The target was a BioF2-like acetyltransferase domain-containing protein from unclassified Thiomonas.

Target sequence: MYGVLPANWEAFLGGLSYHRRGVVRRLRRKFEQQDGARVIQSHEEVSLDAAFDRLAKLHRLRWAGRTDQPSFTTPEYLGFHRELMHALLARGRLRLLELELGGRSVAMLYGYRLGDRFYYFQSGFDPGVAPLSPGELLLGYAIESAILEGCATFDMLKGDYDHKRHFFQQTRGTVGVKAYRPGVAAWAYRCKEWLDARAKPPHGANQPQSRRTADVEAG

Starting minibinder sequence: MFRVALRNEDGEVEDELELDAEGTSVKTALAIASDLNMELPDEDGDAVSPDDVIDDDYTSFRLRRE

A model of the two together, with the target as the first chain:
């Protein structure tokens, strides 16, 4: 699922329904009124390895369950993503949006830019700030950031779909026409599957196809 | 070492990243790349399909299947 971005944030808000626009504005006001509320690019404030550790922790907290395993828990996945983030940063492509309250990281979003396209992959947040709707806040701030740096599209790869539909509902009407592009068909099916899974507690989204990842590695 | 290709909408490689990622299997690297809309190129520059990997050596990206 992806959306075409307008020239500025107010135009984006104007494209939302009256209700959705009010919700977005209210959530931002609530967050910005908190003591020490900040929106930052994490790797501009701390080393990338420290930012990665924050992201991994917040991702685990968000997807924590007694039997669930978050995407960022296996050494193999963690190692690959850490190196991938370093490589993306070296190319100026990494985007690590972070919400802070009182100097504490409470939500993070991981994505990258390629040309004029912003790709959103994964996010995490502290459940203790759930009343602030941190997932929707993250997505809104990420969309605004992409608009400000001149991205033409915002592409939601594989990740948290709870809040994605609220911002791209208008673009959804054209997805069927674009189903002939490789990524668009996969978007439509992933969104449907993810929405159906919301009726049940989610498991780790990035689980390997088997618990035997080490056996696969042996190849 | 993994080579990870980022393609634009026209299918052209816009960037290629090099990762050491010791201990990461080819199947795991392919799964992560797929989730991020990235690819691992074979020696001809074509995307390696996860369905064609049979736990073989990472170094060639060449698959035994016909």
């Amino acid at each position: 699922m992806y959306g075409v971005l307008p020239a500025n944030w107010e135009a984006f808000l104007g494209g939302l329904s009256y209700h959705r626009r009010g919700v977005v504005r209210r959530l931002r006001r609530k967050f910005e009124q908190q003591d020490g509320a900040r929106v930052i690019q994490s790797h501009e404030e701390v080393s990338l390895d420290a930012a990665f550790d924050r992201l991994a922790k917040l991702h685990r907290l968000r997807w924590a369950g007694r039997t669930d395993q978050p995407s960022f828990t296996t050494p193999e996945y963690l190692g690959f993503h850490r190196e991938l983030m370093h490589a993306l940063l070296a190319r100026g492509r990494l985007r690590l949006l972070e919400l802070e309250l009182g100097g504490r990281s409470v939500a993070m979003l991981y994505g990258y830019r390629l040309g004029d396209r912003f790709y959103y992959f994964q996010s995490g947040f502290d459940p203790g700030v759930a009343p602030l709707s941190p997932g929707e806040l993250l997505l809104g701030y990420a969309i605004e950031s992409a608009i400000l740096e001149g991205c033409a599209t915002f592409d939601m790869l594989k990740g948290d779909y709870d809040h994605k539909r609220h911002f791209f509902q208008q673009t959804r009407g054209t997805v069927g026409v674009k189903a002939y592009r490789p990524g668009v068909a996969a978007w439509a099916y992933r969104c449907k599957e993810w929405l159906d899974a919301r009726a049940k507690p989610p498991h780790g989204a990035n689980q390997p196809q088997s618990r035997r990842t080490a056996d696969v590695e042996a190849g | 070492m993994f080579r990870v290709a980022l393609r634009n909408e026209d299918g052209e490689v816009e960037d290629e990243l090099e990762l050491d990622a010791e201990g990461t299997s080819v199947k795991t690297a392919l799964a992560i790349a797929s989730d991020l809309n990235m690819e691992l190129p074979d020696e001809d520059g074509d995307a390696v399909s996860p369905d064609d990997v049979i736990d073989d050596d990472y170094t060639s990206f060449r698959l035994r299947r016909e």

All structures and binding outcomes described here were predicted by a model rather than measured.

## Step 1: Leu6Tyr, Asn8Ala

In the binder's first strand, Leu6 lay against target Tyr112 and Leu114, while loop residue Asn8 grazed target Leu114. Mutating both was computed to be strongly unfavorable, so the starting sequence remained the working design. The variant could not be placed reliably. Tyrosine may have been too bulky, although its effect was not isolated.

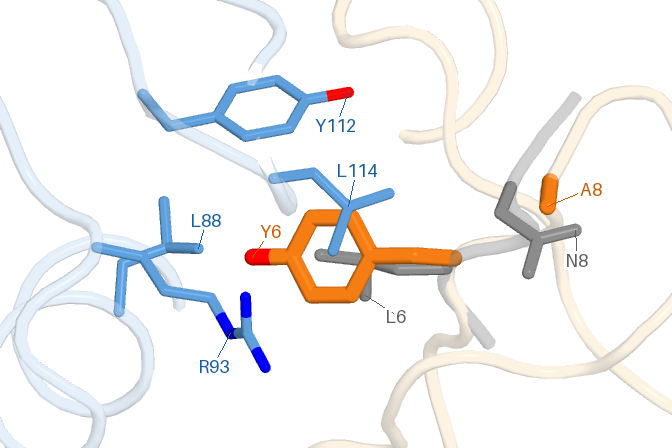
Leu6Tyr and Asn8Ala overlaid on the earlier pose, with old side chains gray, new ones orange, and target residues, including Tyr112 and Leu114, blue. Each close-up shows one of several predicted models, with close polar atoms joined by dashes; a bond that most other predictions lack is treated as absent in the text.

## Step 2: Arg7Gln, Leu36Phe

Binder Arg7, in the first strand, brushed target Leu114. Helix residue Leu36 contacted target Tyr112 and Phe121, with a backbone hydrogen bond to the former. The variant was less likely to bind, by the model. It docked differently, with Phe36 against target Phe80, Phe121, Val175 and Val177 and Gln7 making only faint contacts, suggesting that the ring did not fit the leucine site.

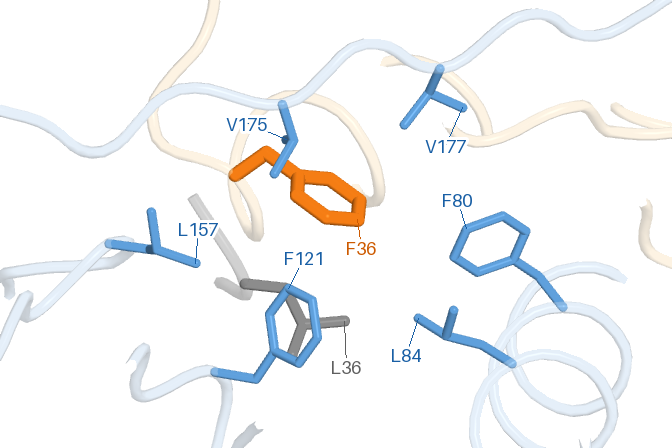
Leu36Phe in the new pose, old binder overlaid, with target Phe80, Phe121, Val175 and Val177.

## Step 3: Leu36Arg, Met38Phe

Binder Leu36 shared target Tyr112 with loop residue Met38, which also touched target Leu84 and Leu88. Replacing both was computed to be highly unfavorable, and no dependable pose emerged. A charge and a rigid ring probably suited this hydrophobic patch poorly.

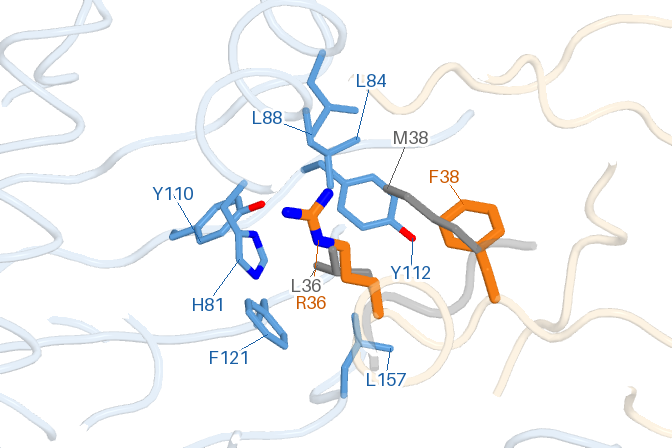
Leu36Arg and Met38Phe on the earlier pose, with target Leu84, Leu88, Tyr112 and Phe121.

## Step 4: Leu17Ser, Ala21Met

Leu17, in the binder's second strand, rested on target Ala87, Leu88 and Arg91, and loop residue Ala21 on target Phe80. By the model, the double mutant was far less likely to bind. Its placement was uncertain, perhaps because a small polar serine could not cover the surface that leucine had buried.

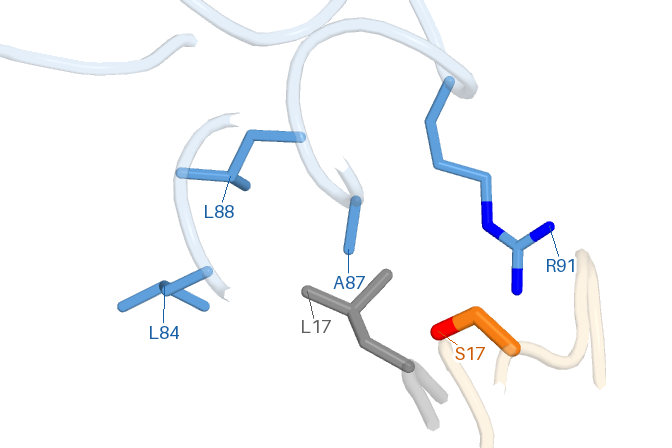
Leu17Ser on the earlier pose, with target Ala87, Leu88 and Arg91.

## Step 5: Ile32Phe, Asp35Gln

In the binder helix, Ile32 contacted target Tyr77, Phe80 and His81, while Asp35 touched target Phe121 and formed a salt bridge with Lys158. The pair of mutations was computed to be unfavorable. In a shifted pose, Phe32 exchanged target His81 for Glu76, and Gln35 retained only Phe121. Losing the salt bridge may have contributed.

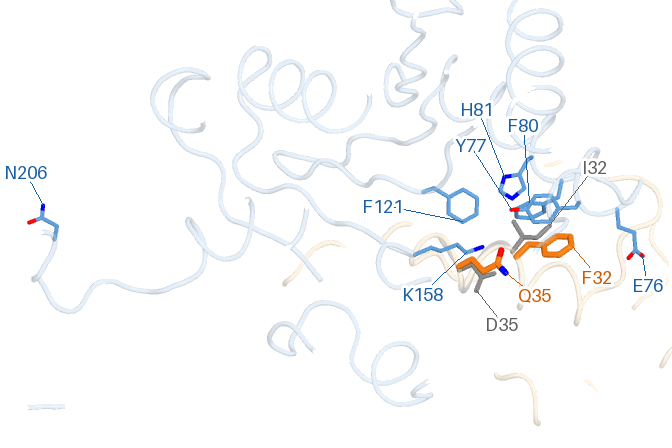
Ile32Phe and Asp35Gln with target Tyr77, Phe80, Phe121 and Lys158.

## Step 6: Ala21Pro, Thr24Val

Binder loop residues Ala21 and Thr24 both touched target Phe80, and Thr24 also met target Glu76. The variant was about as likely to bind, by the model, and was not kept. Despite a shift in pose, these contacts persisted and Pro21 added target Glu83, suggesting tolerance for small nonpolar replacements.

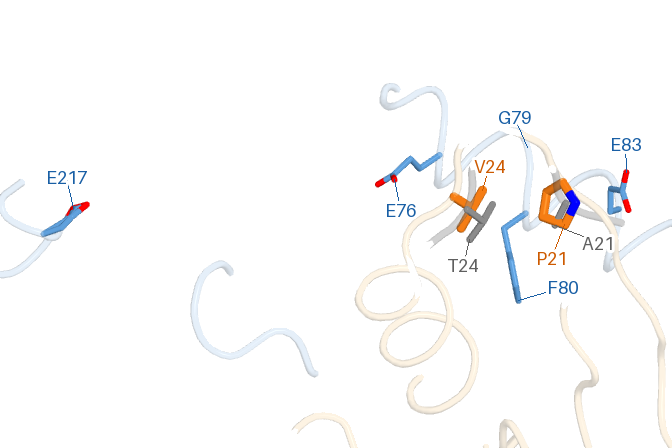
Ala21Pro and Thr24Val with target Glu76, Phe80 and Glu83.

## Step 7: Leu6Ile, Arg7Tyr, Asp55Phe

Binder Leu6 sat on target Tyr112 and Leu114, Arg7 skimmed the latter, and loop residue Asp55 had no consistent partner. Together the mutations were computed to be strongly unfavorable. No reliable complex was obtained, as in step 1, which was consistent with a need for leucine at position 6 but did not establish it.

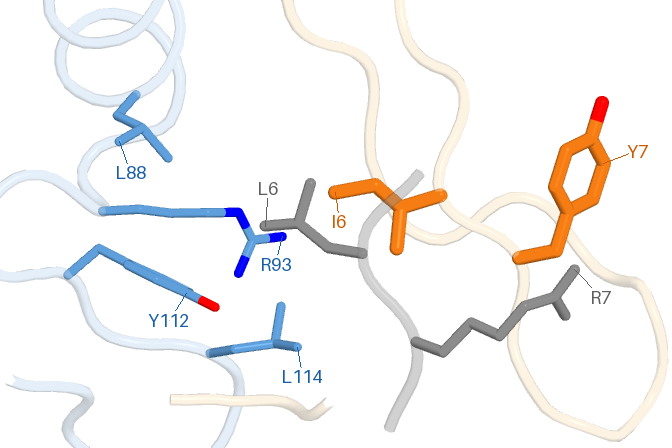
Leu6Ile and Arg7Tyr on the earlier pose, with target Tyr112 and Leu114.

## Step 8: Glu16Val, Asn37Arg

Binder Glu16, in the second strand, made a backbone hydrogen bond to target Arg91, and loop residue Asn37 touched target Tyr119. This variant was more likely to bind, by the model, and became the working design. The pose shifted, but Val16 preserved the backbone bond, while Arg37 kept target Tyr119, reached Leu157 and formed a salt bridge with Asp155. The long, positive side chain was the likelier source of the gain, though neither mutation was tested alone.

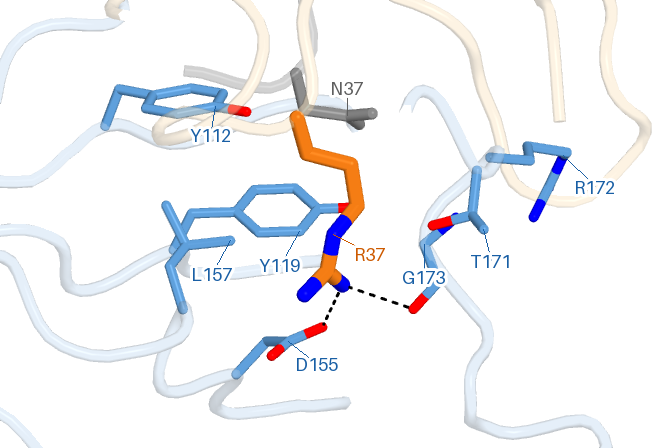
Asn37Arg with target Tyr119, Asp155 and Leu157.

## Step 9: Asp20Asn, Ile32Tyr

Binder loop residue Asp20 lightly touched target Glu83, and Ile32 lay against target Tyr77, Phe80 and His81. The combination was computed to be highly unfavorable. The binder shifted, placing Tyr32 on target Glu76, Tyr77 and Phe80. Binder Ser25 and Thr28 lost hydrogen bonds to target Glu76, but the contacts alone did not explain so large a decline.

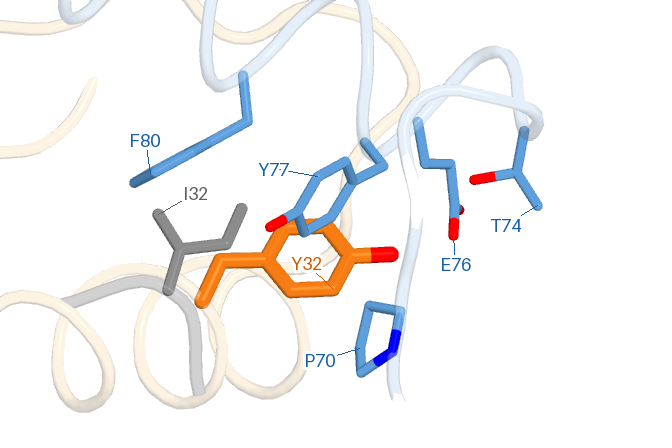
Ile32Tyr in the new pose, old binder overlaid, with target Glu76, Tyr77 and Phe80.

## Step 10: Leu19Ile, Ile32Tyr

The same helix mutation was paired with one at binder Leu19, a second-strand residue contacting target Phe80, Glu83 and Leu84. By the model, binding became less likely. Ile19 kept those partners and Tyr32 sat as in step 9. The pose shifted, and binder Phe2 and Thr24 left target Phe80, possibly covering its ring less well.

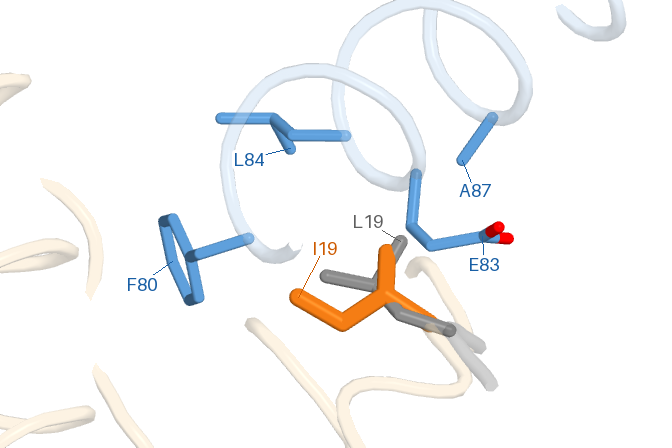
Leu19Ile with target Phe80, Glu83 and Leu84.

## Step 11: Thr24Val, Ile32Tyr, Glu39Asp

Ile32Tyr was next combined with two binder loop mutations. Thr24 touched target Phe80 and hydrogen-bonded to the backbone of target Glu76, whereas Glu39 had no lasting contact. The set was computed to be favorable, and all three were carried forward.

Tyr32 again met target Glu76, Tyr77 and Phe80, and binder Leu36 gained target His81 and Leu84. Val24 only grazed target Glu76, which lost its hydrogen bonds from binder Ser25 and Thr28. Similar changes had accompanied the declines in steps 9 and 10, so the value of tyrosine apparently depended on its companions in a way the contacts did not reveal.

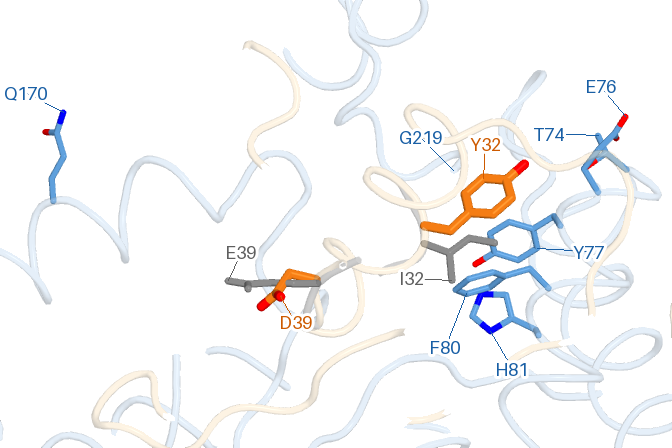
Ile32Tyr and Glu39Asp with target Glu76, Tyr77, Phe80 and His81.

## Step 12: Glu18Phe, Leu36Phe

Binder Glu18, in the second strand, brushed target Ala87, and Leu36 now contacted target His81, Leu84, Tyr112 and Phe121. The variant was much less likely to bind, by the model, and had no well-defined pose. As in step 2, phenylalanine may have crowded the leucine site.

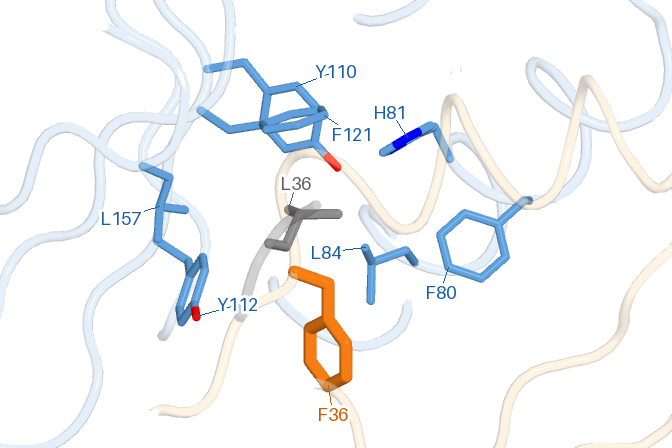
Leu36Phe on the earlier pose, with target His81, Leu84, Tyr112 and Phe121.

## Step 13: Asp20Asn, Ala33Leu

Binder Asp20 and helix residue Ala33 made marginal contact with target Glu83 and Phe80, respectively. Their replacement was computed to be roughly neutral and was not retained. Asn20 stayed peripheral, and Leu33 settled against target Phe80. Added packing may have been offset by binder Asp15 and Val16 losing packing and a backbone hydrogen bond, respectively, with target Arg91.

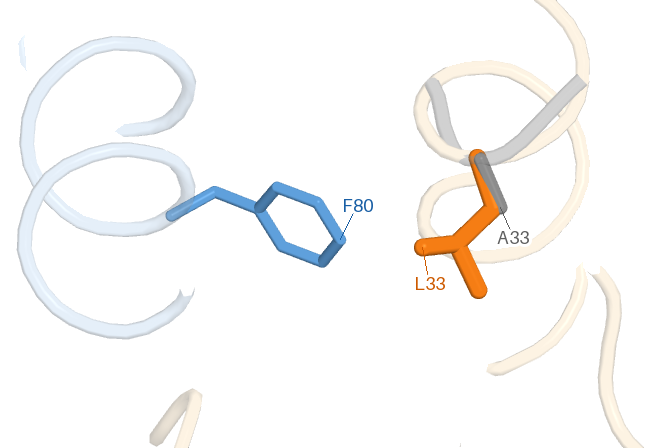
Ala33Leu with target Phe80.

## Step 14: Arg3Val, Glu22Pro, Ser34Ala

Binder Arg3 (first strand), Glu22 (loop) and Ser34 (helix) had no persistent target contacts. Mutating them made binding less likely, by the model. The pose shifted although the new residues also lacked partners, so any effect was probably indirect, perhaps through the binder's fold.

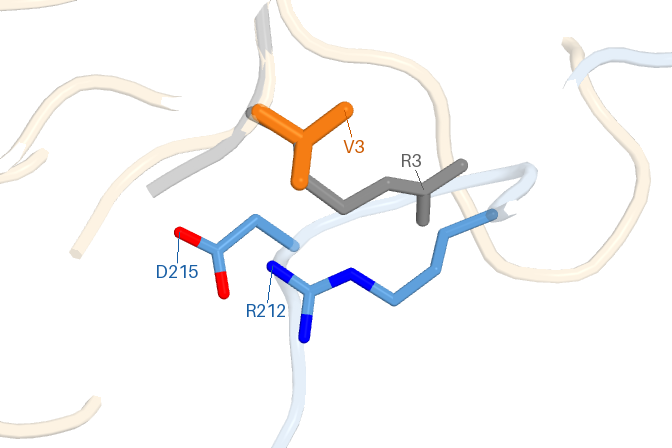
Arg3Val in the new pose, old binder overlaid, with target Arg212 and Asp215.

## Step 15: Leu17Gln, Asp35Trp

Binder Leu17 covered target Ala87, Leu88 and Arg91, while Asp35 touched target Phe121 and paired with Lys158. The change was computed to be strongly unfavorable, leaving no credible pose. Making a hydrophobic contact polar and removing a salt bridge could each have contributed.

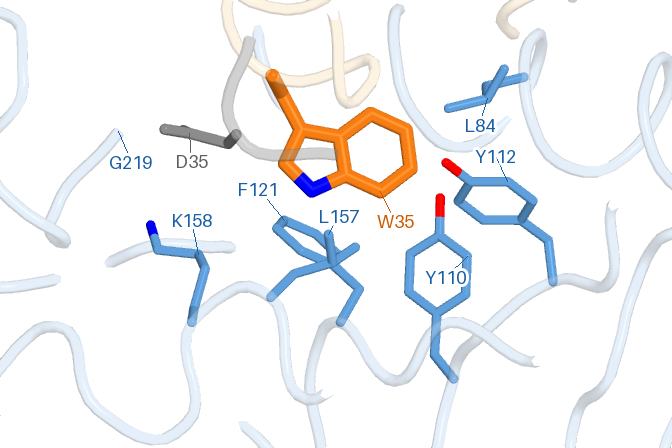
Asp35Trp on the earlier pose, with target Phe121 and Lys158.

## Step 16: Asn8Val, Asp35Phe

Binder Asp35, the partner of target Lys158, was mutated alongside Asn8, which now had no regular contact. By the model, this variant was far less likely to bind, and it could not be docked with confidence. Together with steps 5 and 15, this suggested that the negative charge mattered.

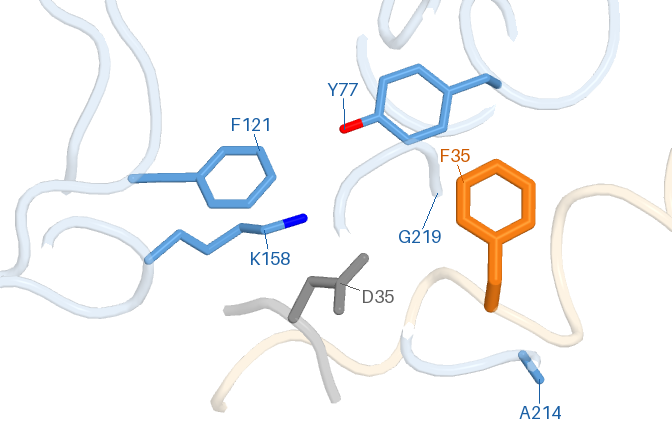
Asp35Phe on the earlier pose, with target Phe121 and Lys158.

## Step 17: Asp20Pro, Ala21Phe, Met38Ala

Binder Asp20 and Ala21 skimmed target Glu83, and Met38 lay against target Leu84 and Tyr112. The triple mutation was computed to be highly unfavorable, with no settled pose. Alanine may have left a hydrophobic gap, or proline and phenylalanine may have distorted their loop.

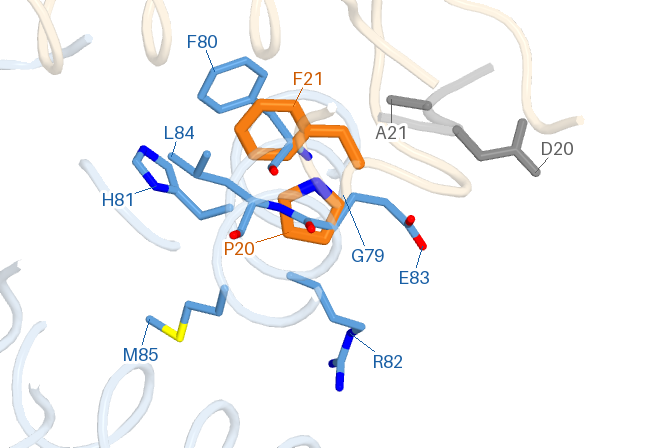
Asp20Pro and Ala21Phe on the earlier pose, with target Phe80 and Glu83.

## Step 18: Val16Trp, Ala29Ile, Leu63Val

Binder Val16 hydrogen-bonded through its backbone to target Arg91, helix residue Ala29 grazed target Phe80, and loop residue Leu63 had no stable target contact. The variant was much less likely to bind, by the model. The pose shifted, but contacts at these positions were unchanged and offered no explanation. Altered packing within the binder was one possibility.

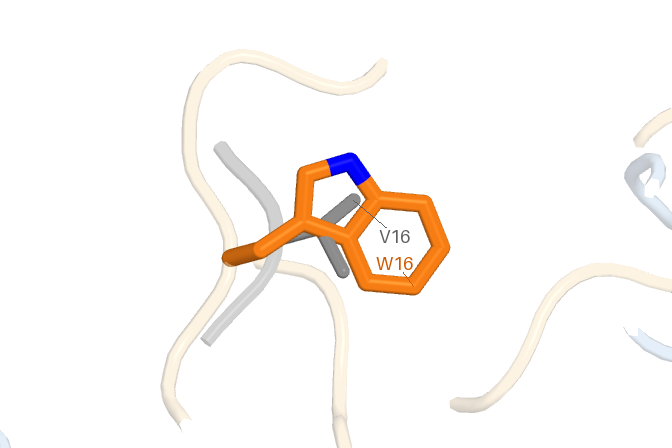
Val16Trp in the new pose, old binder overlaid, with no target residue near enough to draw.

## Final design and target preferences

The best design came from step 11 and carried Glu16Val, Thr24Val, Ile32Tyr, Asn37Arg and Glu39Asp. By the model, it was far more likely to bind than the start, and its interface was predicted with confidence.

Final sequence: MFRVALRNEDGEVEDVLELDAEGVSVKTALAYASDLRMDLPDEDGDAVSPDDVIDDDYTSFRLRRE

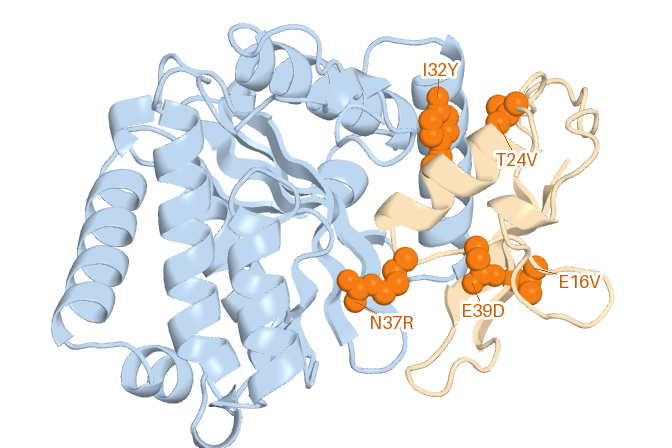
The final complex, with the target pale blue, the binder pale orange and mutated side chains as orange spheres.

The predictions favored a hydrophobic center bordered by complementary charges, although every step combined mutations, leaving individual preferences inferred. Binder leucines at 6, 17, 19 and 36, with Phe2 and Met38, covered target Phe80, Leu84, Leu88, Tyr112, Leu114 and Phe121. Around them, binder Asp35 paired with target Lys158, binder Arg37 with target Asp155, binder Glu9 with target Arg117, and binder Asp15 with target Arg91 and Arg93. Binder position 16 made its contact through the backbone and accepted valine, while tyrosine at 32 was favored only alongside Val24 and Asp39.

The predictions argued against aromatic or charged residues at binder position 36, polar residues at 17, loss of the acid at 35, and the replacements tried at 6 and 38. They also favored caution away from the interface, where mutations were not necessarily harmless.